Weighing substitutions in a minibinder for the ATP synthase epsilon chain

The starting design is a 70-residue minibinder that lays its first strand alongside a target strand and rests its second helix on the neighboring sheet surface. Its target is the ATP synthase epsilon chain from Nostoc sp. All structures and binding effects described here are computed predictions, and none is an experimental result.

Target sequence: MTLTVRVISPDKTVWDAEADEVILPSTTGQLGILSGHAPLLTALDTGVLRVRTSKSQNWQAIALLGGFAEVEEDEVTILVNGGERGDTINLEEARTAYSQAQTKLNQVPAGDRQAQIQANQAFKRARARFQAAGGLA

Starting binder sequence: MTNEEAIEEVAEILKDDDPRMVEAYLRELRRYLPDGPGPFEVIAENDSFNLTIVRRGGVLTKTTTPRPPN

Backbone model:
């Protein structure tokens, strides 16, 4: 039994393939999805979707920039504001962007809650892209 | 809780998110909830709270948990 996994952004389909396992970056943590999973609708954190493809059994990584996932009858449909396949991301550029986002977050004054939230979201986006490209973070 | 109450709770949690994504999320939730008594789970979050709604035995139950500030 396999899953069908689709990752859809407003302007394109980012991913569409059969998988044996999916790990969702849910807001409650990483959620592993196998065939036969009960129906689920979940918000996703800005993070990395990991898919073990049926064809190759290799793990693929996709950076997700916010969204939600629906699991029903072995179909995993993921709607996101943006998504990038990890194999299309330049690792060194992502490493630099991640380091810069971390520095900017560290520079935000502790009493400015809105700036902290915004910098943390930018940090999460940069971290997701770096991780999807193969980086350790 | 009723299906409509569940939709209202999710909408409240997501009220400050991207309206386009919120509309899509709520559209899928509305499609999903009327499809009978089978189990399902809905998870939504904002910066302050995590919301989980579970259907079990035909009954919707919510749990709201505060998130710590960063």
């Amino acid at each position: 039994m396999t899953l069908t996994v689709r990752v859809i952004s407003p302007d394109k389909t980012v991913w569409d393939a059969e998988a044996d396992e999916v790990i969702l970056p849910s807001t409650t943590g990483q959620l592993g999805i196998l065939s036969g999973h009960a129906p689920l609708l979940t918000a996703l954190d800005t993070g990395v979707l990991r898919v073990r493809t049926s064809k190759s059994q290799n793990w693929q990584a996709i950076a997700l920039l916010g969204g939600f996932a629906e699991v029903e009858e072995d179909e995993v449909t993921i709607l996101v504001n943006g998504g990038e396949r990890g194999d299309t991301i330049n690792l060194e550029e992502a490493r630099t962007a991640y380091s810069q986002a971390q520095t900017k977050l560290n520079q935000v004054p502790a009493g400015d809650r809105q700036a902290q939230i915004q910098a943390n979201q930018a940090f999460k986006r940069a971290r997701a892209r770096f991780q999807a490209a193969g980086g350790l973070a | 809780m009723t299906n409509e109450e569940a939709i209202e709770e999710v909408a409240e949690i997501l009220k400050d998110d991207d309206p386009r994504m919120v509309e899509a999320y709520l559209r899928e939730l509305r499609r999903y909830l009327p499809d009978g008594p089978g189990p399902f789970e809905v998870i939504a979050e904002n910066d302050s709270f995590n919301l989980t709604i579970v259907r079990r035995g035909g009954v919707l139950t919510k749990t709201t948990t505060p998130r710590p500030p960063n």

In the paired strands, binder E41 and I43 make backbone hydrogen bonds to target P39, L41 and A43, while binder E45 reaches target T27. On the helix, binder M21, A24, Y25 and E28 gather around target F68, and binder Y25 and L29 touch target L41. Each variant is built from the current lead, initially this design, and compared with it.

What does E to L at position 41, in the binder's first strand, do? Predicted affinity decreases, and the starting design stays. Binder E41 lies against target L40 and pairs through its backbone with target P39 and L41. Leucine could in principle make the same backbone bonds, but the variant cannot be placed reliably, so contacts do not explain the loss.

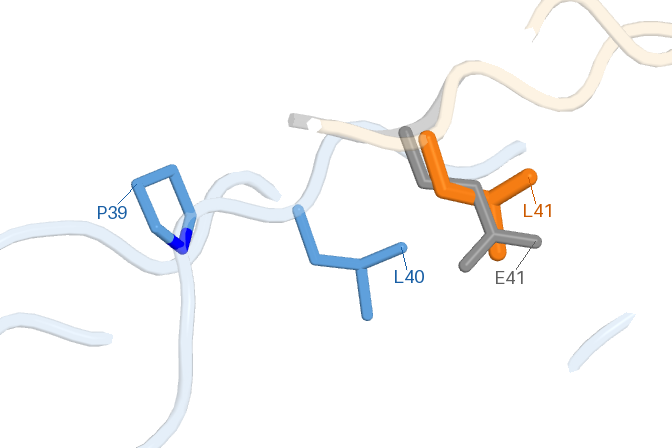
E to L at binder position 41 beside target P39 and L40, with the old side chain gray, the new one orange and target residues blue. These views use one predicted model apiece and draw its polar contacts as dashes; some don't hold up in repeat predictions, and the text doesn't count them.

How does Y to F at position 25, in the second helix, fare? It is predicted to boost binding greatly and becomes the current lead. Both rings sit against target L41, T42, A43 and F68, and binder F40 gains a contact with target L41. Only a hydroxyl has been removed, which suggests that this largely nonpolar patch prefers a ring with no polar group to bury.

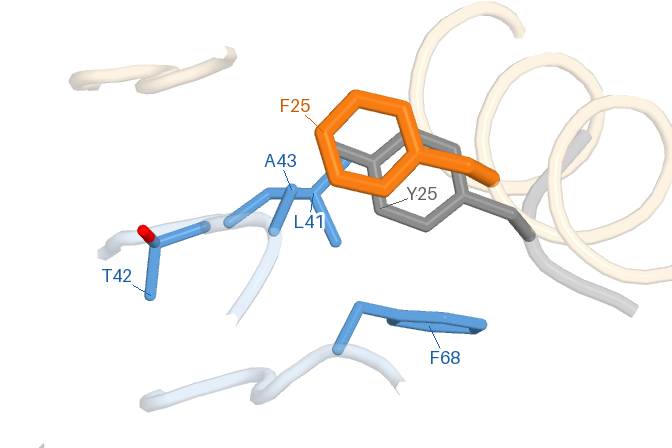
Y to F at binder position 25, with target L41, T42, A43 and F68.

What follows from L to M at position 29 in the helix and I to N at position 43 in the strand? The variant comes out behind in the prediction. Binder M29 only grazes target L41, where leucine rested firmly. Binder N43 keeps the backbone bonds and the contact with target T42 but loses target L40, and binder V42 loses target L41. Thinner nonpolar packing is a likely cause, though neither substitution is tested alone.

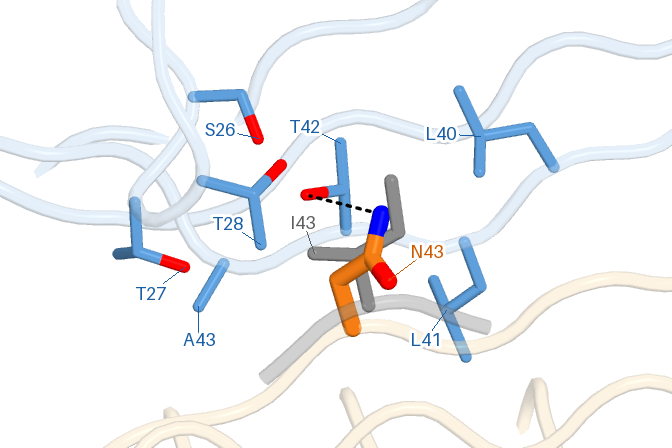
I to N at binder position 43, with target T27, T28 and the stretch from L40 to A43.

What if F to I at position 25 accompanies R to V at position 67, in the binder's tail? Predicted affinity decreases sharply. Valine removes a positive charge near target K124, while isoleucine replaces the ring lying against target L41 and F68. No dependable bound arrangement emerges. A shorter, branched side chain may cover that patch poorly, but the two effects cannot be separated.

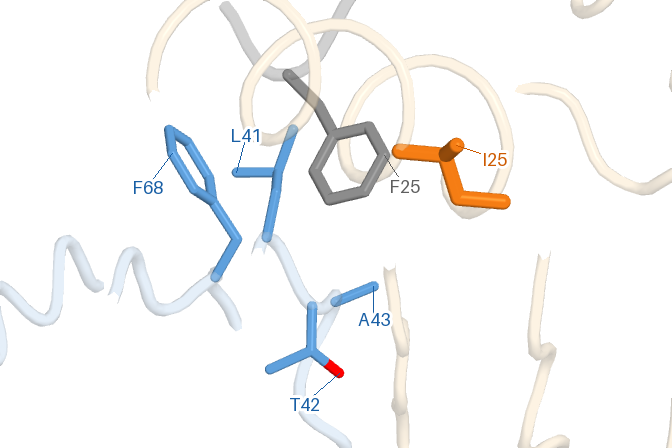
F to I at binder position 25, laid onto the earlier design's pose, with target L41, T42, A43 and F68.

How does M to E at position 21, early in the second helix, compare? It is computed to be strongly unfavorable. In the current lead, binder M21 leans on target F68. Glutamate gives up that contact and forms a hydrogen bond to target N81. The bond apparently cannot repay the lost packing and the cost of drawing a charge out of water beside an aromatic ring.

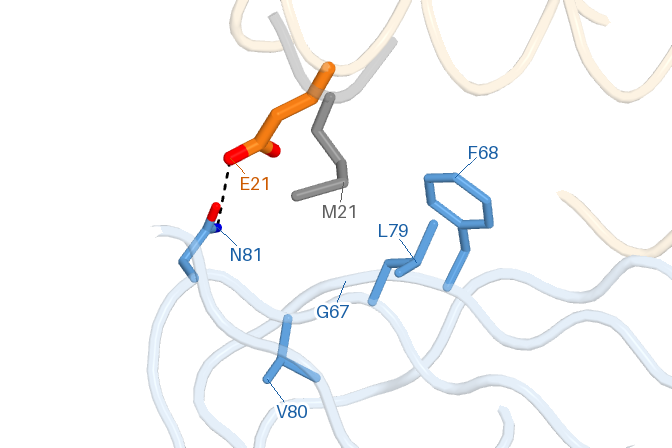
M to E at binder position 21, with target G67, F68, L79, V80 and N81.

What comes of E to K at position 41 and V to M at position 42, neighbors in the strand? The pair is expected to hurt binding badly. Beforehand, binder E41 pairs with the target strand and binder V42 touches target L41. Afterward, the binder's placement is uncertain. The charge reversal or the longer side chain might disturb the pairing, but there are no trustworthy contacts to check.

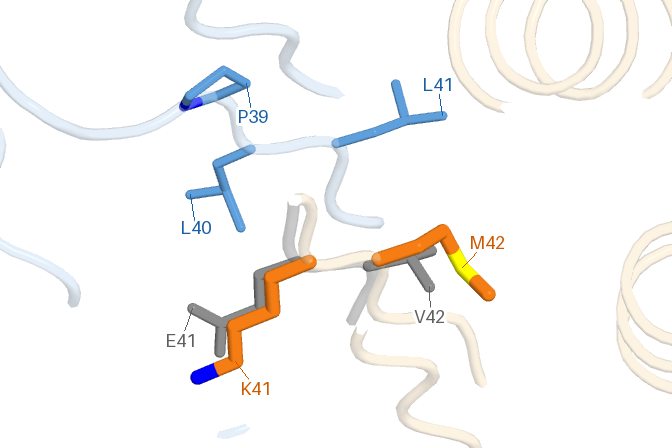
E to K at binder position 41 and V to M at position 42, with target P39, L40 and L41.

What happens when the helix takes M to V at position 21 and F to V at position 25? This variant comes out far behind in the prediction, without a well-defined complex. Both original side chains reach target F68. Valine is short, and its branching near the backbone suits helices poorly, so lost reach and a less stable helix are both plausible causes.

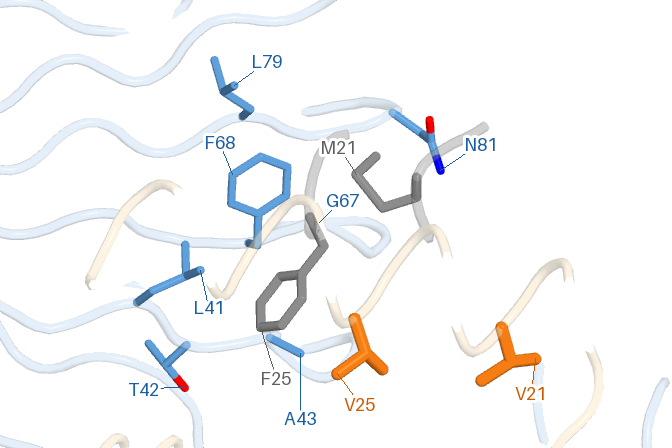
M to V at binder position 21 and F to V at position 25, laid onto the earlier design's pose near target L41, A43, F68 and L79.

Where does D to T at position 18, in a loop, with E to S at position 41 leave the design? Predicted affinity is about unchanged, and the current lead stays. Binder D18 only brushes target N81, and threonine finds no lasting partner. Binder S41 loses the contact with target L40 but keeps the backbone bonds, which suggests that the pairing matters more here than the glutamate side chain.

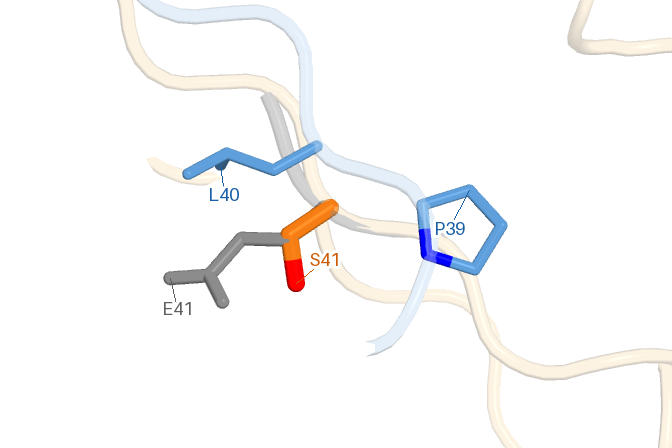
E to S at binder position 41, with target P39 and L40.

How does the strand respond to E to F at position 41 and A to R at position 44? Together they are predicted to diminish binding greatly. Binder E41 takes part in the strand pairing, and binder A44 lightly touches target A43. Two bulky replacements could crowd this edge, but the modelled complex is too uncertain to show that or to single out either one.

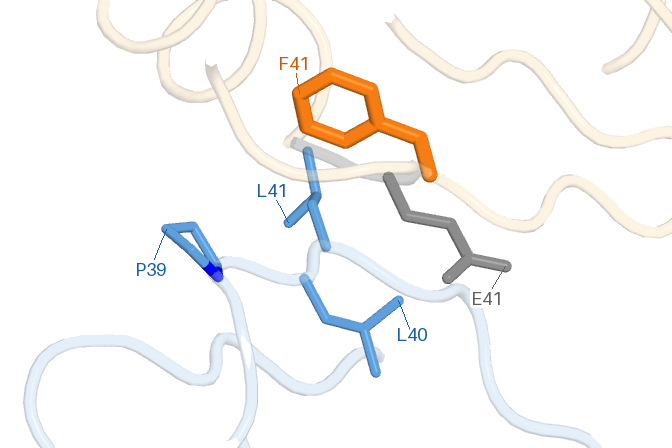
E to F at binder position 41, laid onto the earlier design's pose, with target P39, L40 and L41.

What is the effect of A to H at position 24, in the second helix? It is computed to be unfavorable. Histidine touches target F68 as alanine does, and binder E45 even gains a hydrogen bond to the backbone of target D45. These contacts do not explain the decline, although a larger, more polar side chain may fit less comfortably beside the target's ring.

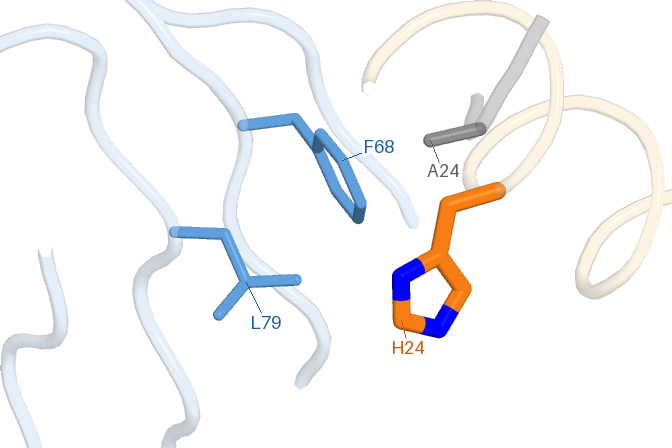
A to H at binder position 24, with target F68 and L79.

What about M to Q at position 21 together with F to M at position 25? Predicted affinity decreases steeply, and the binder finds no convincing seat. The original pair presents a nonpolar face to target F68. Glutamine adds polarity and methionine lacks a flat ring, so either could weaken that face despite their reasonable length.

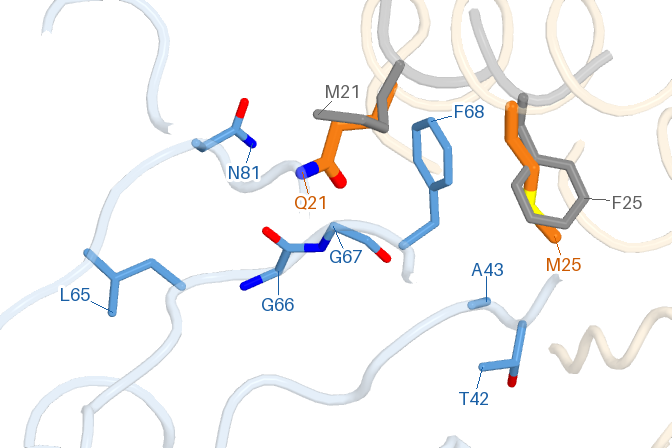
M to Q at binder position 21 and F to M at position 25, with target T42, A43, G67, F68 and N81.

How do F to L at position 40 and E to A at position 45, toward opposite ends of the first strand, perform? They come out far ahead in the prediction, and both enter the current lead. Binder L40 still touches target P39, though not target L41. Binder A45 stays against target T27 while removing a negative charge close to target D45.

Nearby, binder I43 trades target L40 for target T28, and binder N50 settles against target T27 and hydrogen bonds to its backbone. Relief of repulsion and a closer fit to this target loop are reasonable explanations, but neither substitution can take the credit alone.

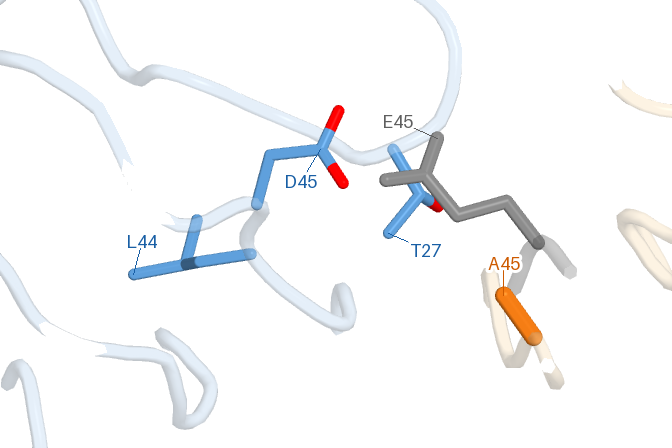
E to A at binder position 45, with target T27, L44 and D45.

On this lead, what does E to L at position 41 do alongside S to R at position 48, in a loop? The prediction is about level, and neither is carried forward. Binder L41 preserves the backbone bonds and the contact with target L40, while binder position 48 has no stable partner before or after. Leucine alone is computed to be unfavorable in the starting design, so its effect seems to depend on the rest of the binder.

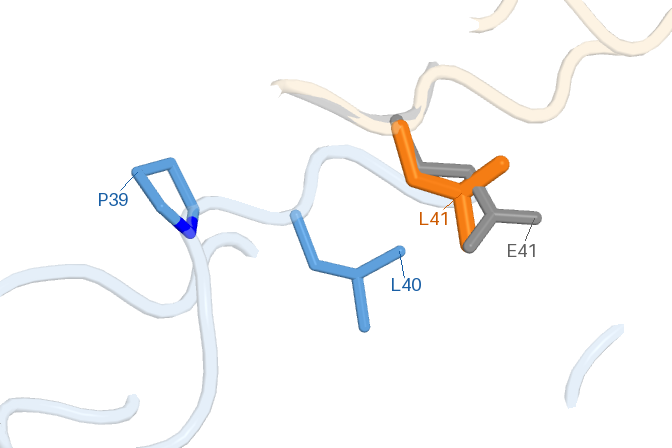
E to L at binder position 41, with target P39 and L40.

What results from Y to L at position 32, late in the second helix, and N to Q at position 70, the binder's last residue? Predicted affinity increases, making this the current lead. Binder Y32 hydrogen bonds to target E70 and E72, whereas leucine nestles against target L41 and E70. Binder Q70 rests on target N120 and K124, which the shorter asparagine hardly reaches. Added packing at either site may outweigh the lost hydrogen bonds and the lost contact between binder E28 and target F68.

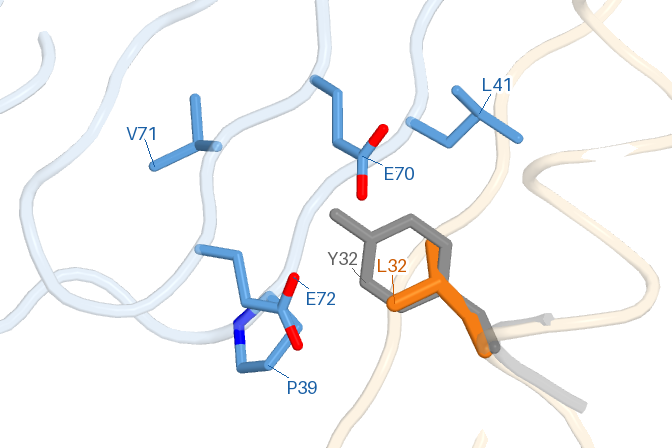
Y to L at binder position 32, with target P39, L41, E70, V71 and E72.

How does the helix take R to E at position 20 with M to Y at position 21? The pair is computed to be roughly neutral, so the current lead stands. Neither residue at binder position 20 engages the target steadily. Binder Y21 keeps target G67 and F68 but loses target L79 and V80, while binder E28 regains target F68. An aromatic ring seems able to stand in for methionine here, at least in this combination.

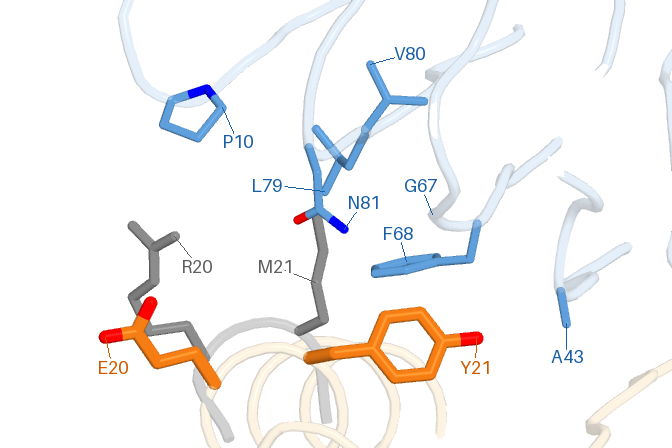
M to Y at binder position 21 and R to E at position 20, with target G67, F68, L79, V80 and N81.

What do F to Q at position 25 and A to M at position 45 bring? They are expected to hurt binding. Binder Q25 still meets target F68 but loses target L41, as does binder L32. Binder M45 spreads across target T27, A43 and D45, yet binder N50 loses its bond to the target T27 backbone, and binder D35 comes near the like-charged target E72. Poorer cover of target L41 fits the other results at position 25, though methionine may share the blame.

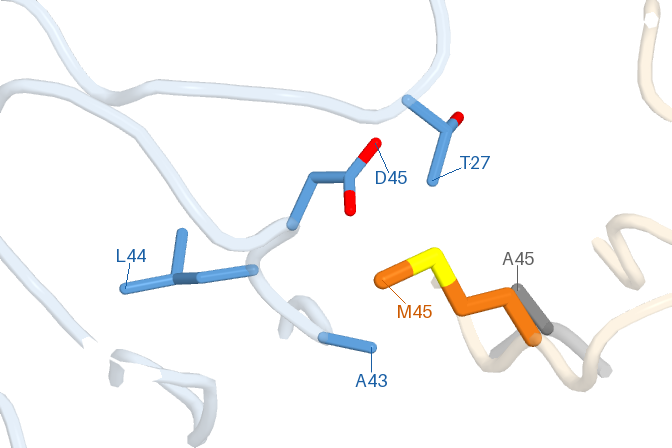
A to M at binder position 45, with target T27, A43, L44 and D45.

How do L to M at position 40 and I to V at position 43, both in the strand, compare? Predicted affinity holds about steady, and neither is kept. Binder M40 still touches target P39, and binder V43 retains the backbone bonds and the contacts with target T28 and T42. Binder M21 loses target V80 and binder L32 loses target L41, while binder D35 is no longer close to target E72. Similar nonpolar side chains appear to serve about equally at these strand positions.

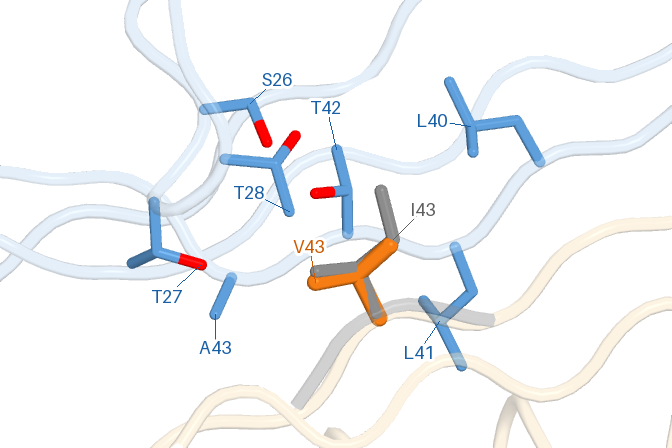
I to V at binder position 43, with target T27, T28 and the stretch from L40 to A43.

The best design overall carries Y to F at position 25, Y to L at position 32, F to L at position 40, E to A at position 45 and N to Q at position 70. It comes out far ahead of the start in the prediction, and its interface is modelled with confidence.

Final binder sequence: MTNEEAIEEVAEILKDDDPRMVEAFLRELRRLLPDGPGPLEVIAANDSFNLTIVRRGGVLTKTTTPRPPQ

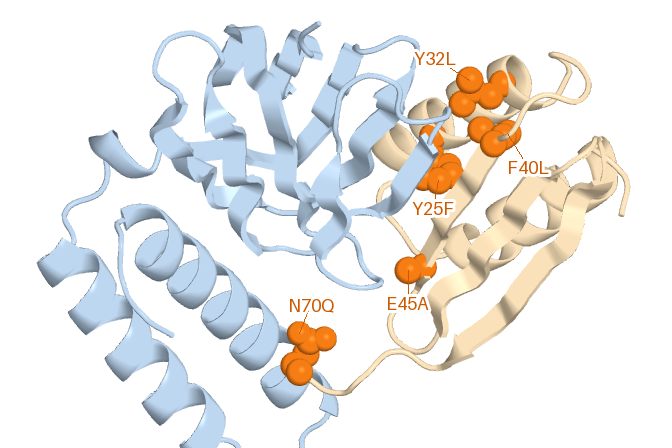
The whole final complex, with the target pale blue, the binder pale orange and the side chains that differ from the start as orange spheres.

For this target, the predictions favor a nonpolar helix face over target L41 and F68. Phenylalanine at binder position 25 has the clearest support, since tyrosine and every combination that removes the ring fall behind. Position 21 suits methionine and appears to tolerate tyrosine, and position 24 prefers alanine to histidine. Leucines at 29 and 32 complete the cover of target L41. At the rim of the final model, binder R31 forms salt bridges with target E70 and E72, binder R67 pairs with target D45, and binder Q70 meets target N120 and K124, though none is tested alone.

The predictions also favor intact backbone pairing from binder positions 41 and 43 to target P39, L41 and A43, with medium-sized nonpolar side chains at binder positions 40, 42 and 43. The best design adds a small, uncharged residue at 45, with binder N50 bonded to target T27. The predictions argue against a negative charge at binder position 21 and, less directly, against an acid beside target D45, short branched residues facing target F68, and bulky or polar replacements at binder positions 42 to 44.